The binder covered a patch of ribosomal RNA large subunit methyltransferase H made of strand residues, the loops around them and parts of the nearby helices. This surface mixed charged side chains with aromatic and aliphatic ones.

Target sequence: MRIIVLSVGRLRPPFSDDVQHYQRLLARHYRLQLIEVREDEAVAKRLPERAFVSRLDRGGRAYDSQEFARWLEERRMSGLDLCFVIGGPYGHGPGIEHVDHLLSFGPATLPHQLARVVLLEQIFRGHKILAGEPYHH

Starting nanobody sequence: EVQLVESGGGVVQPGGSLRLSCAASGFTFSDRAMSWVRQAPGKGPEWVSRILYDGSEKYYADSVKGRFTISRDNSKNTLYLQMNSLRPEDTALYYCARWSRRKKRFDSSSQGTLVTVSS

Backbone model:
Amino acid sequence: MRIIVLSVGRLRPPFSDDVQHYQRLLARHYRLQLIEVREDEAVAKRLPERAFVSRLDRGGRAYDSQEFARWLEERRMSGLDLCFVIGGPYGHGPGIEHVDHLLSFGPATLPHQLARVVLLEQIFRGHKILAGEPYHH
Amino acid sequence: EVQLVESGGGVVQPGGSLRLSCAASGFTFSDRAMSWVRQAPGKGPEWVSRILYDGSEKYYADSVKGRFTISRDNSKNTLYLQMNSLRPEDTALYYCARWSRRKKRFDSSSQGTLVTVSS
């Protein structure tokens, strides 16, 4: 399964170090691609042709770790690429046509850069659960 | 080929109800968010409602909120629109739609289903 993380805005230190850390860990198990765009409008143009699109949104579906792991397995079984979107157009505009799912990491608004770190950590945790591997940090 | 076939339209009086159905084939319906779009005579298309792939989230245009309910049955590859408290301004041709990433537009190969609300 290819996992794409499509983000609006530039990643900066210190968050870039944490993102790079989880990117290396995940690259052993997934074809992972991180894409940055400058503007919300550019999101739709960079989406893969065959992708399930999950946008991060505090009002979206929240999962515990076991639920998220099962959800990742469902996405793997589907045969589509899995694309996470951080940022992009909101409301009823043309940008919502591409969204299949809304994902929440809780009711609090996360800064976009921290959200990238949290997303990658949660994907790695989900992988460890699916593989039955201990997660030692 | 993606196919979307609407049914359940008809003529009803104001305050009446209708349930629209959309039978989907040619793609994995259970992996895709789905929408209802309507077009009144002489007007452009208007988005009505959207439901995410598993039915967990539902969205409505302000003009229909509280009166219409979108739902899906992924085991039957079917999308529904329950329309209650119908008004004359709800008169339109109703289409179900899926966003085509390959074509970068909504897939709609059907004629839709006509809803007429008049006394």

Structures and outcomes were computed, not measured, with each effect judged by comparing predicted interfaces. Numbering ran sequentially along each chain and followed no antibody scheme. Every swap was in the binder, whose three variable loops, CDR1, CDR2 and CDR3, all reached the target.

The first mutant was Y53->H, in CDR2. The tyrosine lay against target F52 and H101, hydrogen-bonded to target W71 and paired its backbone with that of target D100. The mutant ranked worse than the start and was dropped. It could not be placed reliably, perhaps because the smaller, more polar ring filled this aromatic site less well.

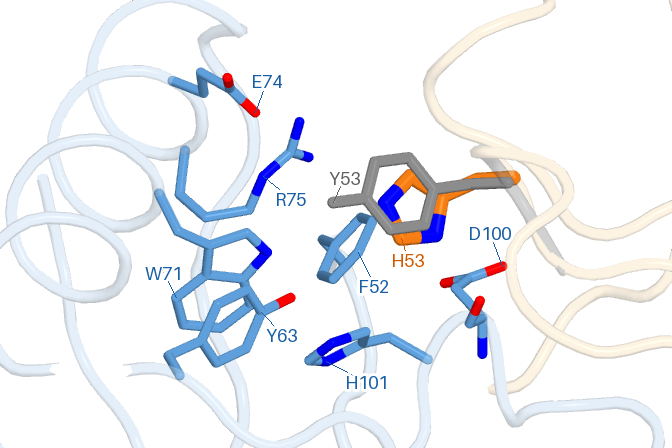
Y53->H, overlaid on the earlier pose near target F52, W71 and H101, with the old side chain gray, the new one orange and target residues blue. Only one of the repeated predictions is pictured each time, with dashes for its possible hydrogen bonds; a bond that most other predictions lack is treated as absent in the text.

Y53->R/E57->L/R102->K changed the same tyrosine, a CDR2 glutamate that grazed target G59, and a CDR3 arginine resting on target E49. The combination was predicted to impair binding, so the start remained the best design so far. Its pose was uncertain. Losing the aromatic ring was a plausible cause, but the swaps could not be judged separately.

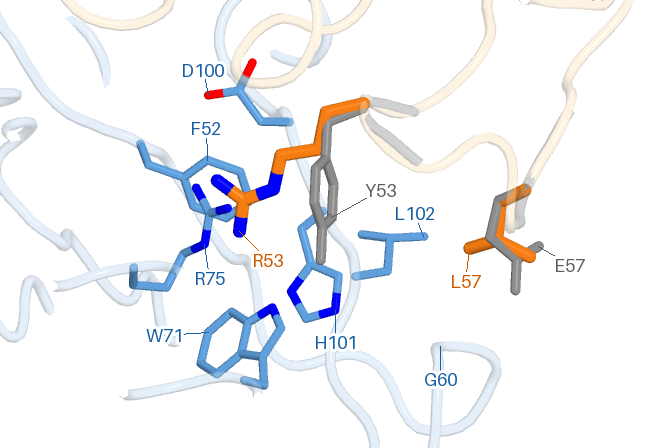
Y53->R and E57->L, overlaid on the earlier pose near target F52, G60 and W71.

E57->K reversed the charge of the glutamate that brushed target G59. This swap was expected to help, and it was carried forward. The lysine hydrogen-bonded to the backbone of target G59, although binder R50 lost its bonds to the backbones of target I96, E97 and V99. Unlike glutamate, lysine can donate a hydrogen bond to a carbonyl, which may have accounted for the gain.

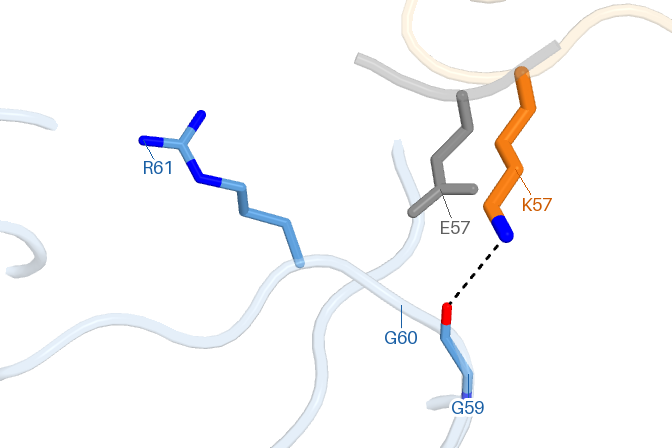
E57->K beside target G59, G60 and R61.

In CDR1, R32->N replaced an arginine that formed a salt bridge with target D100. By the model, this mutant was far less likely to bind than the best design so far, and the arginine stayed. No dependable pose emerged. Asparagine, short and neutral, probably could not replace the charge pairing.

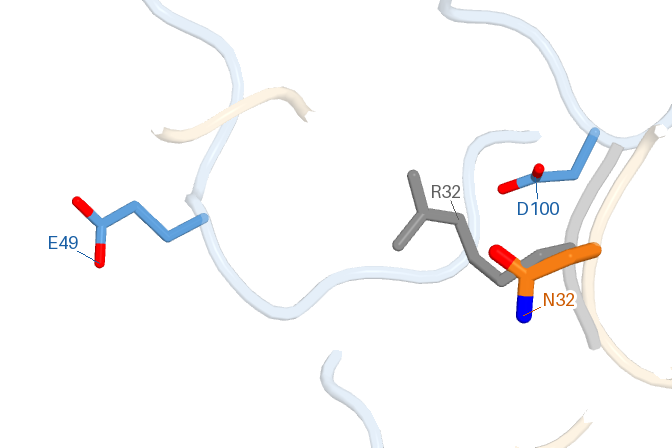
R32->N with target E49 and D100.

K104->Y put an aromatic ring in CDR3, where the lysine had only skimmed target K45. It ranked far worse and was set aside. With its placement unresolved, contacts offered no explanation, though the ring may have been too bulky beside the target helix.

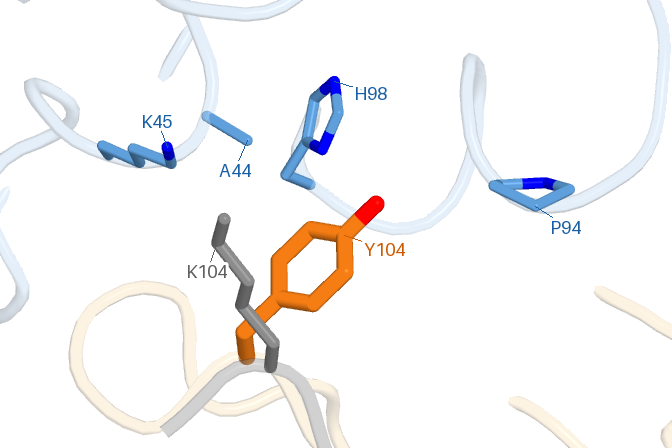
K104->Y near target A44, K45, P94 and H98.

S100->E altered a CDR3 serine in faint contact with target E49. The swap was expected to hurt badly, so serine was kept. The mutant had no trustworthy pose, but repulsion between the new glutamate and target E49 was a reasonable guess at the cause.

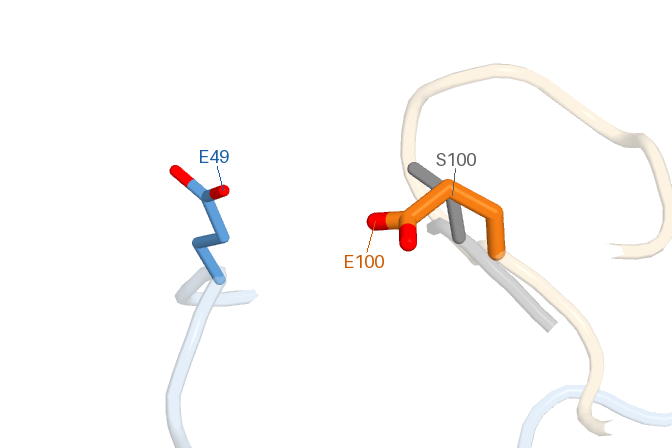
S100->E next to target E49.

K104->Q gave a neutral amide to the position where lysine skimmed target K45. The mutant ranked better and became the best design so far, now carrying K57 and Q104. The glutamine lay against target A44 and hydrogen-bonded to its backbone, while binder R50 regained its bonds to the backbones of target E97 and V99. Glutamine seemed to suit this helix, being slimmer than tyrosine and bringing no positive charge toward target K45.

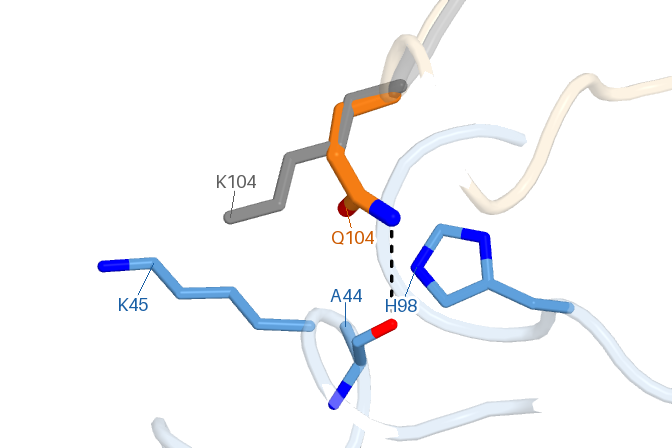
K104->Q near target A44, K45 and H98.

D54->F exchanged the CDR2 aspartate that formed a salt bridge with target R61. Binding was predicted to be severely impaired, and the swap was discarded. The complex could not be modelled with confidence. Phenylalanine presumably left the target arginine without its countercharge while adding bulk to a polar site.

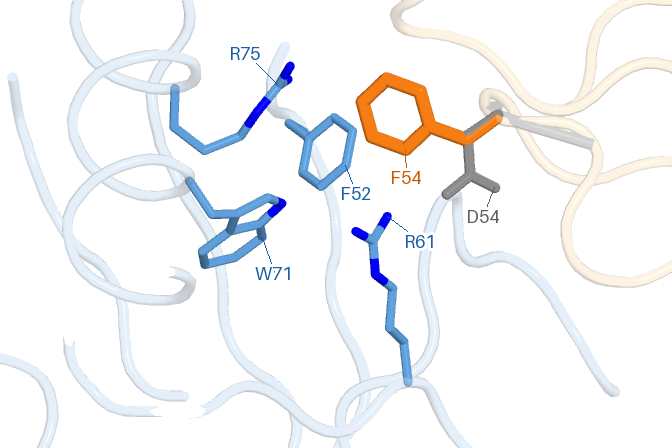
D54->F, overlaid on the earlier pose near target F52, R61, W71 and R75.

Y53->E/R101->H/Q104->T changed the tyrosine beside target F52 and W71, the glutamine bonded to target A44, and a CDR3 arginine. That arginine lay against target L47, E49 and V53 and formed a salt bridge with target D100. It also hydrogen-bonded to the backbones of target P48, A51 and H98, and through its own backbone to target E49. The mutant ranked far worse, and none of its swaps was kept. Its pose was unreliable, and no single cause could be isolated, since each swap disturbed an established contact.

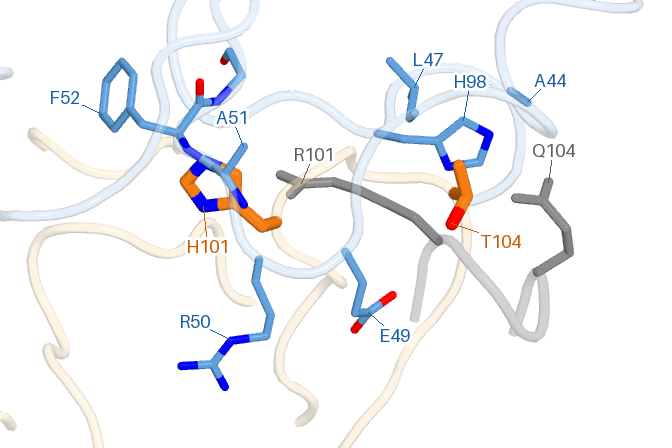
R101->H and Q104->T, overlaid on the earlier pose near target A44, L47, E49 and H98.

L52->F enlarged a CDR2 leucine nestled against target D100, H101 and L102. The model made this mutant much less likely to bind, and leucine was retained. Phenylalanine touched the same target residues, but neighboring binder Y53 lost its backbone pairing with target D100. The larger ring may have nudged the two main chains apart.

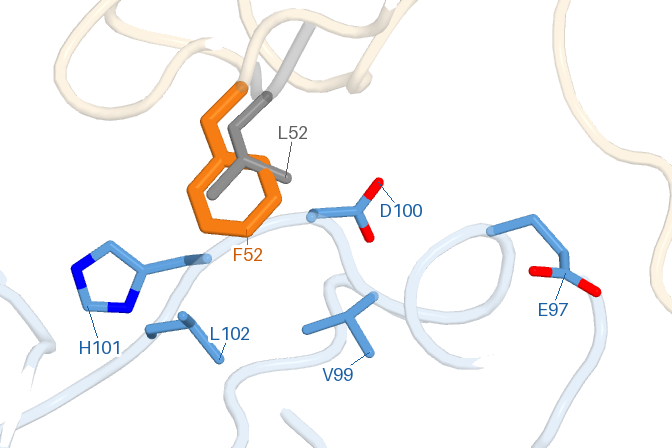
L52->F against target D100, H101 and L102.

L52->I replaced that leucine, still against target D100, H101 and L102, with its isomer. This swap was expected to hurt greatly and was not adopted. No reliable pose was available to show why. Isoleucine branches closer to the backbone, so, taken with the phenylalanine result, the site appeared to need leucine's shape as well as its hydrophobicity.

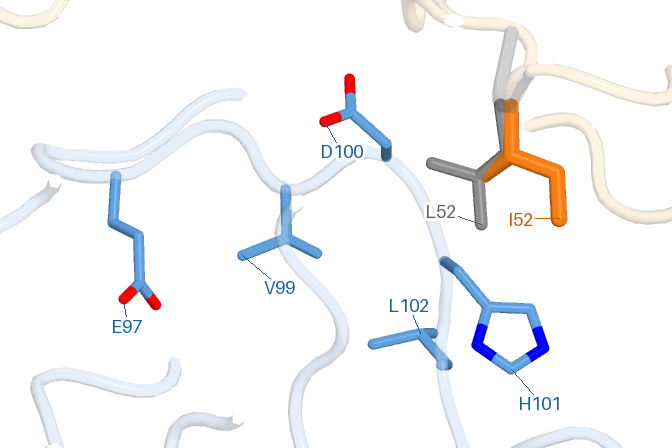
L52->I with target V99, D100, H101 and L102.

D31->H/K57->N/R101->W made a swap in each CDR. The aspartate formed a salt bridge with target R75 and touched target L80, and the lysine bonded to the backbone of target G59. The arginine held its polar network around target E49, H98 and D100. Together the swaps were predicted to improve binding, and all three entered the best design so far.

Binder H31 hydrogen-bonded to target R75 and rested on target S78, while binder N57 only grazed target L102. Binder W101 settled among target L47, V53, G95, I96, H98 and V99, keeping the bond from its backbone to target E49. Elsewhere, binder S100 gained a hydrogen bond to target E49, and binder R50 and Y53 gained contact with target H98 and R75, respectively. Binder W47 lost contact with target G93, and binder R50 lost its bond to the backbone of target V99. Fitting a broad indole into a largely nonpolar site was a plausible source of the gain, but the swaps were not tested apart.

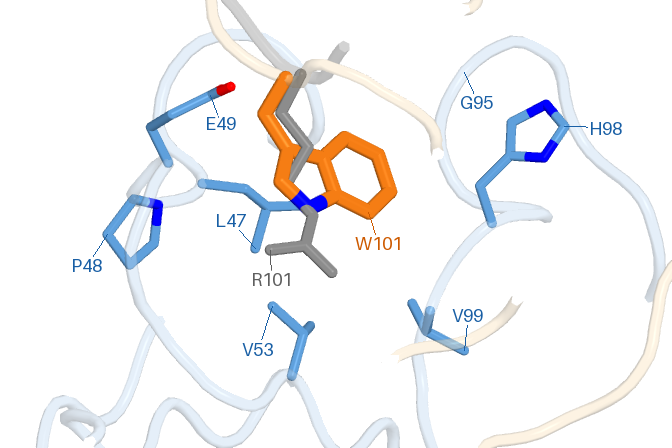
R101->W among target L47, V53, G95, H98 and V99.

R105->E reversed the charge of a CDR3 arginine that had no lasting contact with the target. It ranked far worse, so the arginine remained. Glutamate made no lasting contact either, but binder Q104 lost its bond to the backbone of target A44. The effect was probably indirect, through loop shape or longer-range electrostatics.

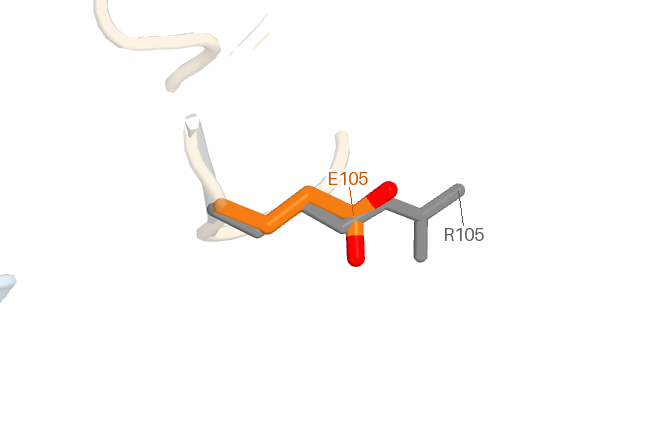
R105->E, with no target residue close enough to be drawn.

Q104->K restored the starting lysine in place of the glutamine bonded to the backbone of target A44. By the model, binding became far less likely, and glutamine was kept. The lysine merely brushed target K45, and binder W101 lost contact with target I96 and V99. This agreed with the earlier swap in the opposite direction and suggested that glutamine helped seat the rest of CDR3.

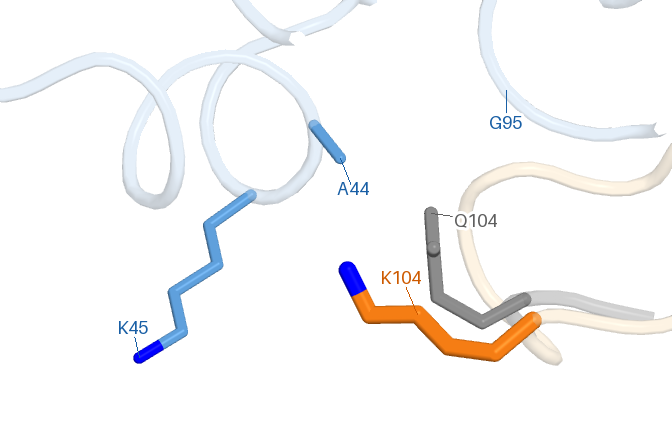
Q104->K near target A44, K45 and G95.

D54->Y placed a ring bearing a hydroxyl where the aspartate paired with target R61. It was predicted to impair binding sharply and was left out. As with phenylalanine, the pose was uncertain. A hydroxyl was apparently no substitute for a compact, negatively charged side chain.

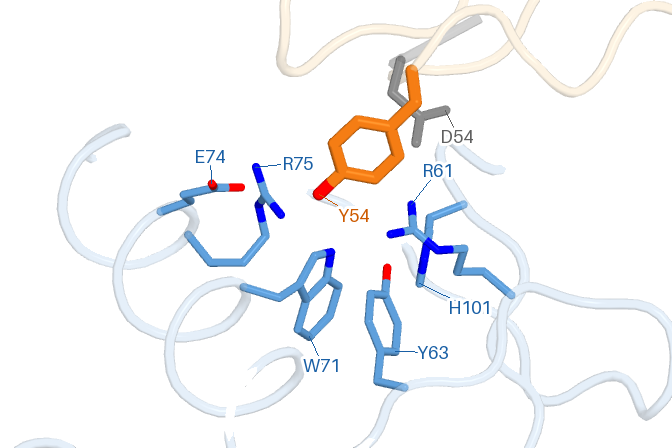
D54->Y, overlaid on the earlier pose near target R61, Y63, W71 and R75.

F29->L/H31->D/W101->Y changed a CDR1 phenylalanine with no persistent target contact, the histidine touching target R75 and S78, and the tryptophan among target L47, V53, G95, I96, H98 and V99. The mutant ranked far worse, leaving the best design so far unchanged. Binder L29 likewise made no persistent contact, and binder D31 only skimmed target F52 and L80 without recovering its salt bridge. Binder Y101 still met target L47, V53, H98 and V99 but lost target G95, I96 and the bond to target E49. Binder Q104 also lost its bond to target A44. The smaller ring may have filled the site less fully, though either CDR1 swap could have contributed.

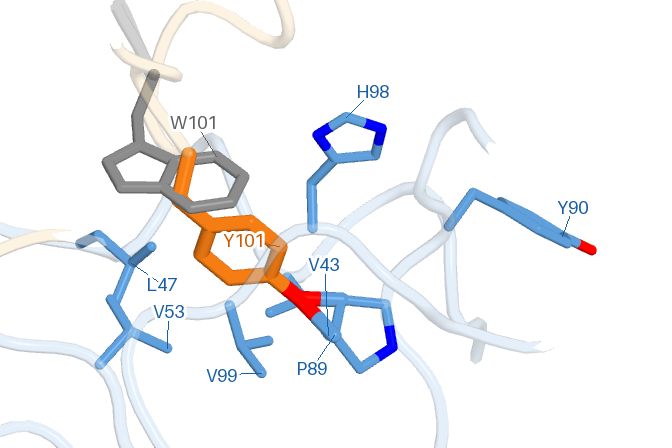
W101->Y among target L47, V53, H98 and V99.

The best design overall differed from the start by D31->H/E57->N/R101->W/K104->Q. It ranked far better than the start, and its interface was predicted with confidence.

Final sequence: EVQLVESGGGVVQPGGSLRLSCAASGFTFSHRAMSWVRQAPGKGPEWVSRILYDGSNKYYADSVKGRFTISRDNSKNTLYLQMNSLRPEDTALYYCARWSWRKQRFDSSSQGTLVTVSS

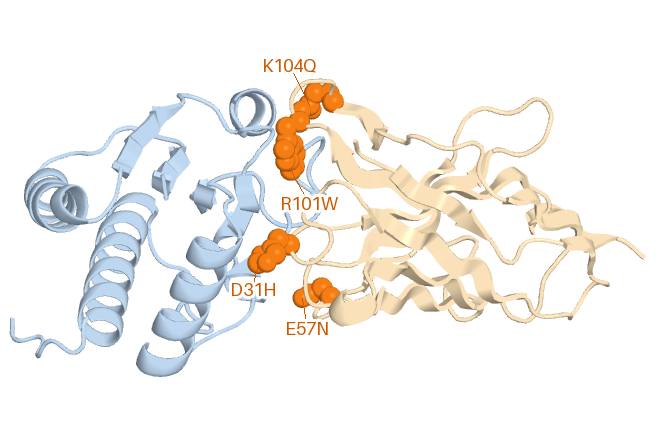
The whole final complex, with the target pale blue, the binder pale orange and the side chains that differ from the start as orange spheres.

The predictions favored a binder anchored around target D100, with a salt bridge from binder R32 and backbone hydrogen bonds from binder A33 and Y53. In CDR2 they favored leucine at 52 against the target strand, tyrosine at 53 beside target F52 and W71, and aspartate at 54 facing target R61. In CDR3 they preferred a small, neutral serine at 100 beside target E49 and glutamine at 104 to reach the backbone of target A44. Tryptophan at binder 101, among target L47, V53, I96 and V99, was favored in company with binder H31 and N57, so its own share remained an inference. Tested alone, lysine at binder 57 ranked above glutamate.

On the binder, the predictions argued against shortening and neutralizing R32, putting phenylalanine or isoleucine at 52, replacing Y53 with histidine, and placing aromatic rings at 54. They also disfavored lysine or tyrosine at 104 and glutamate at 100 or 105, even though position 105 made no lasting contact with the target.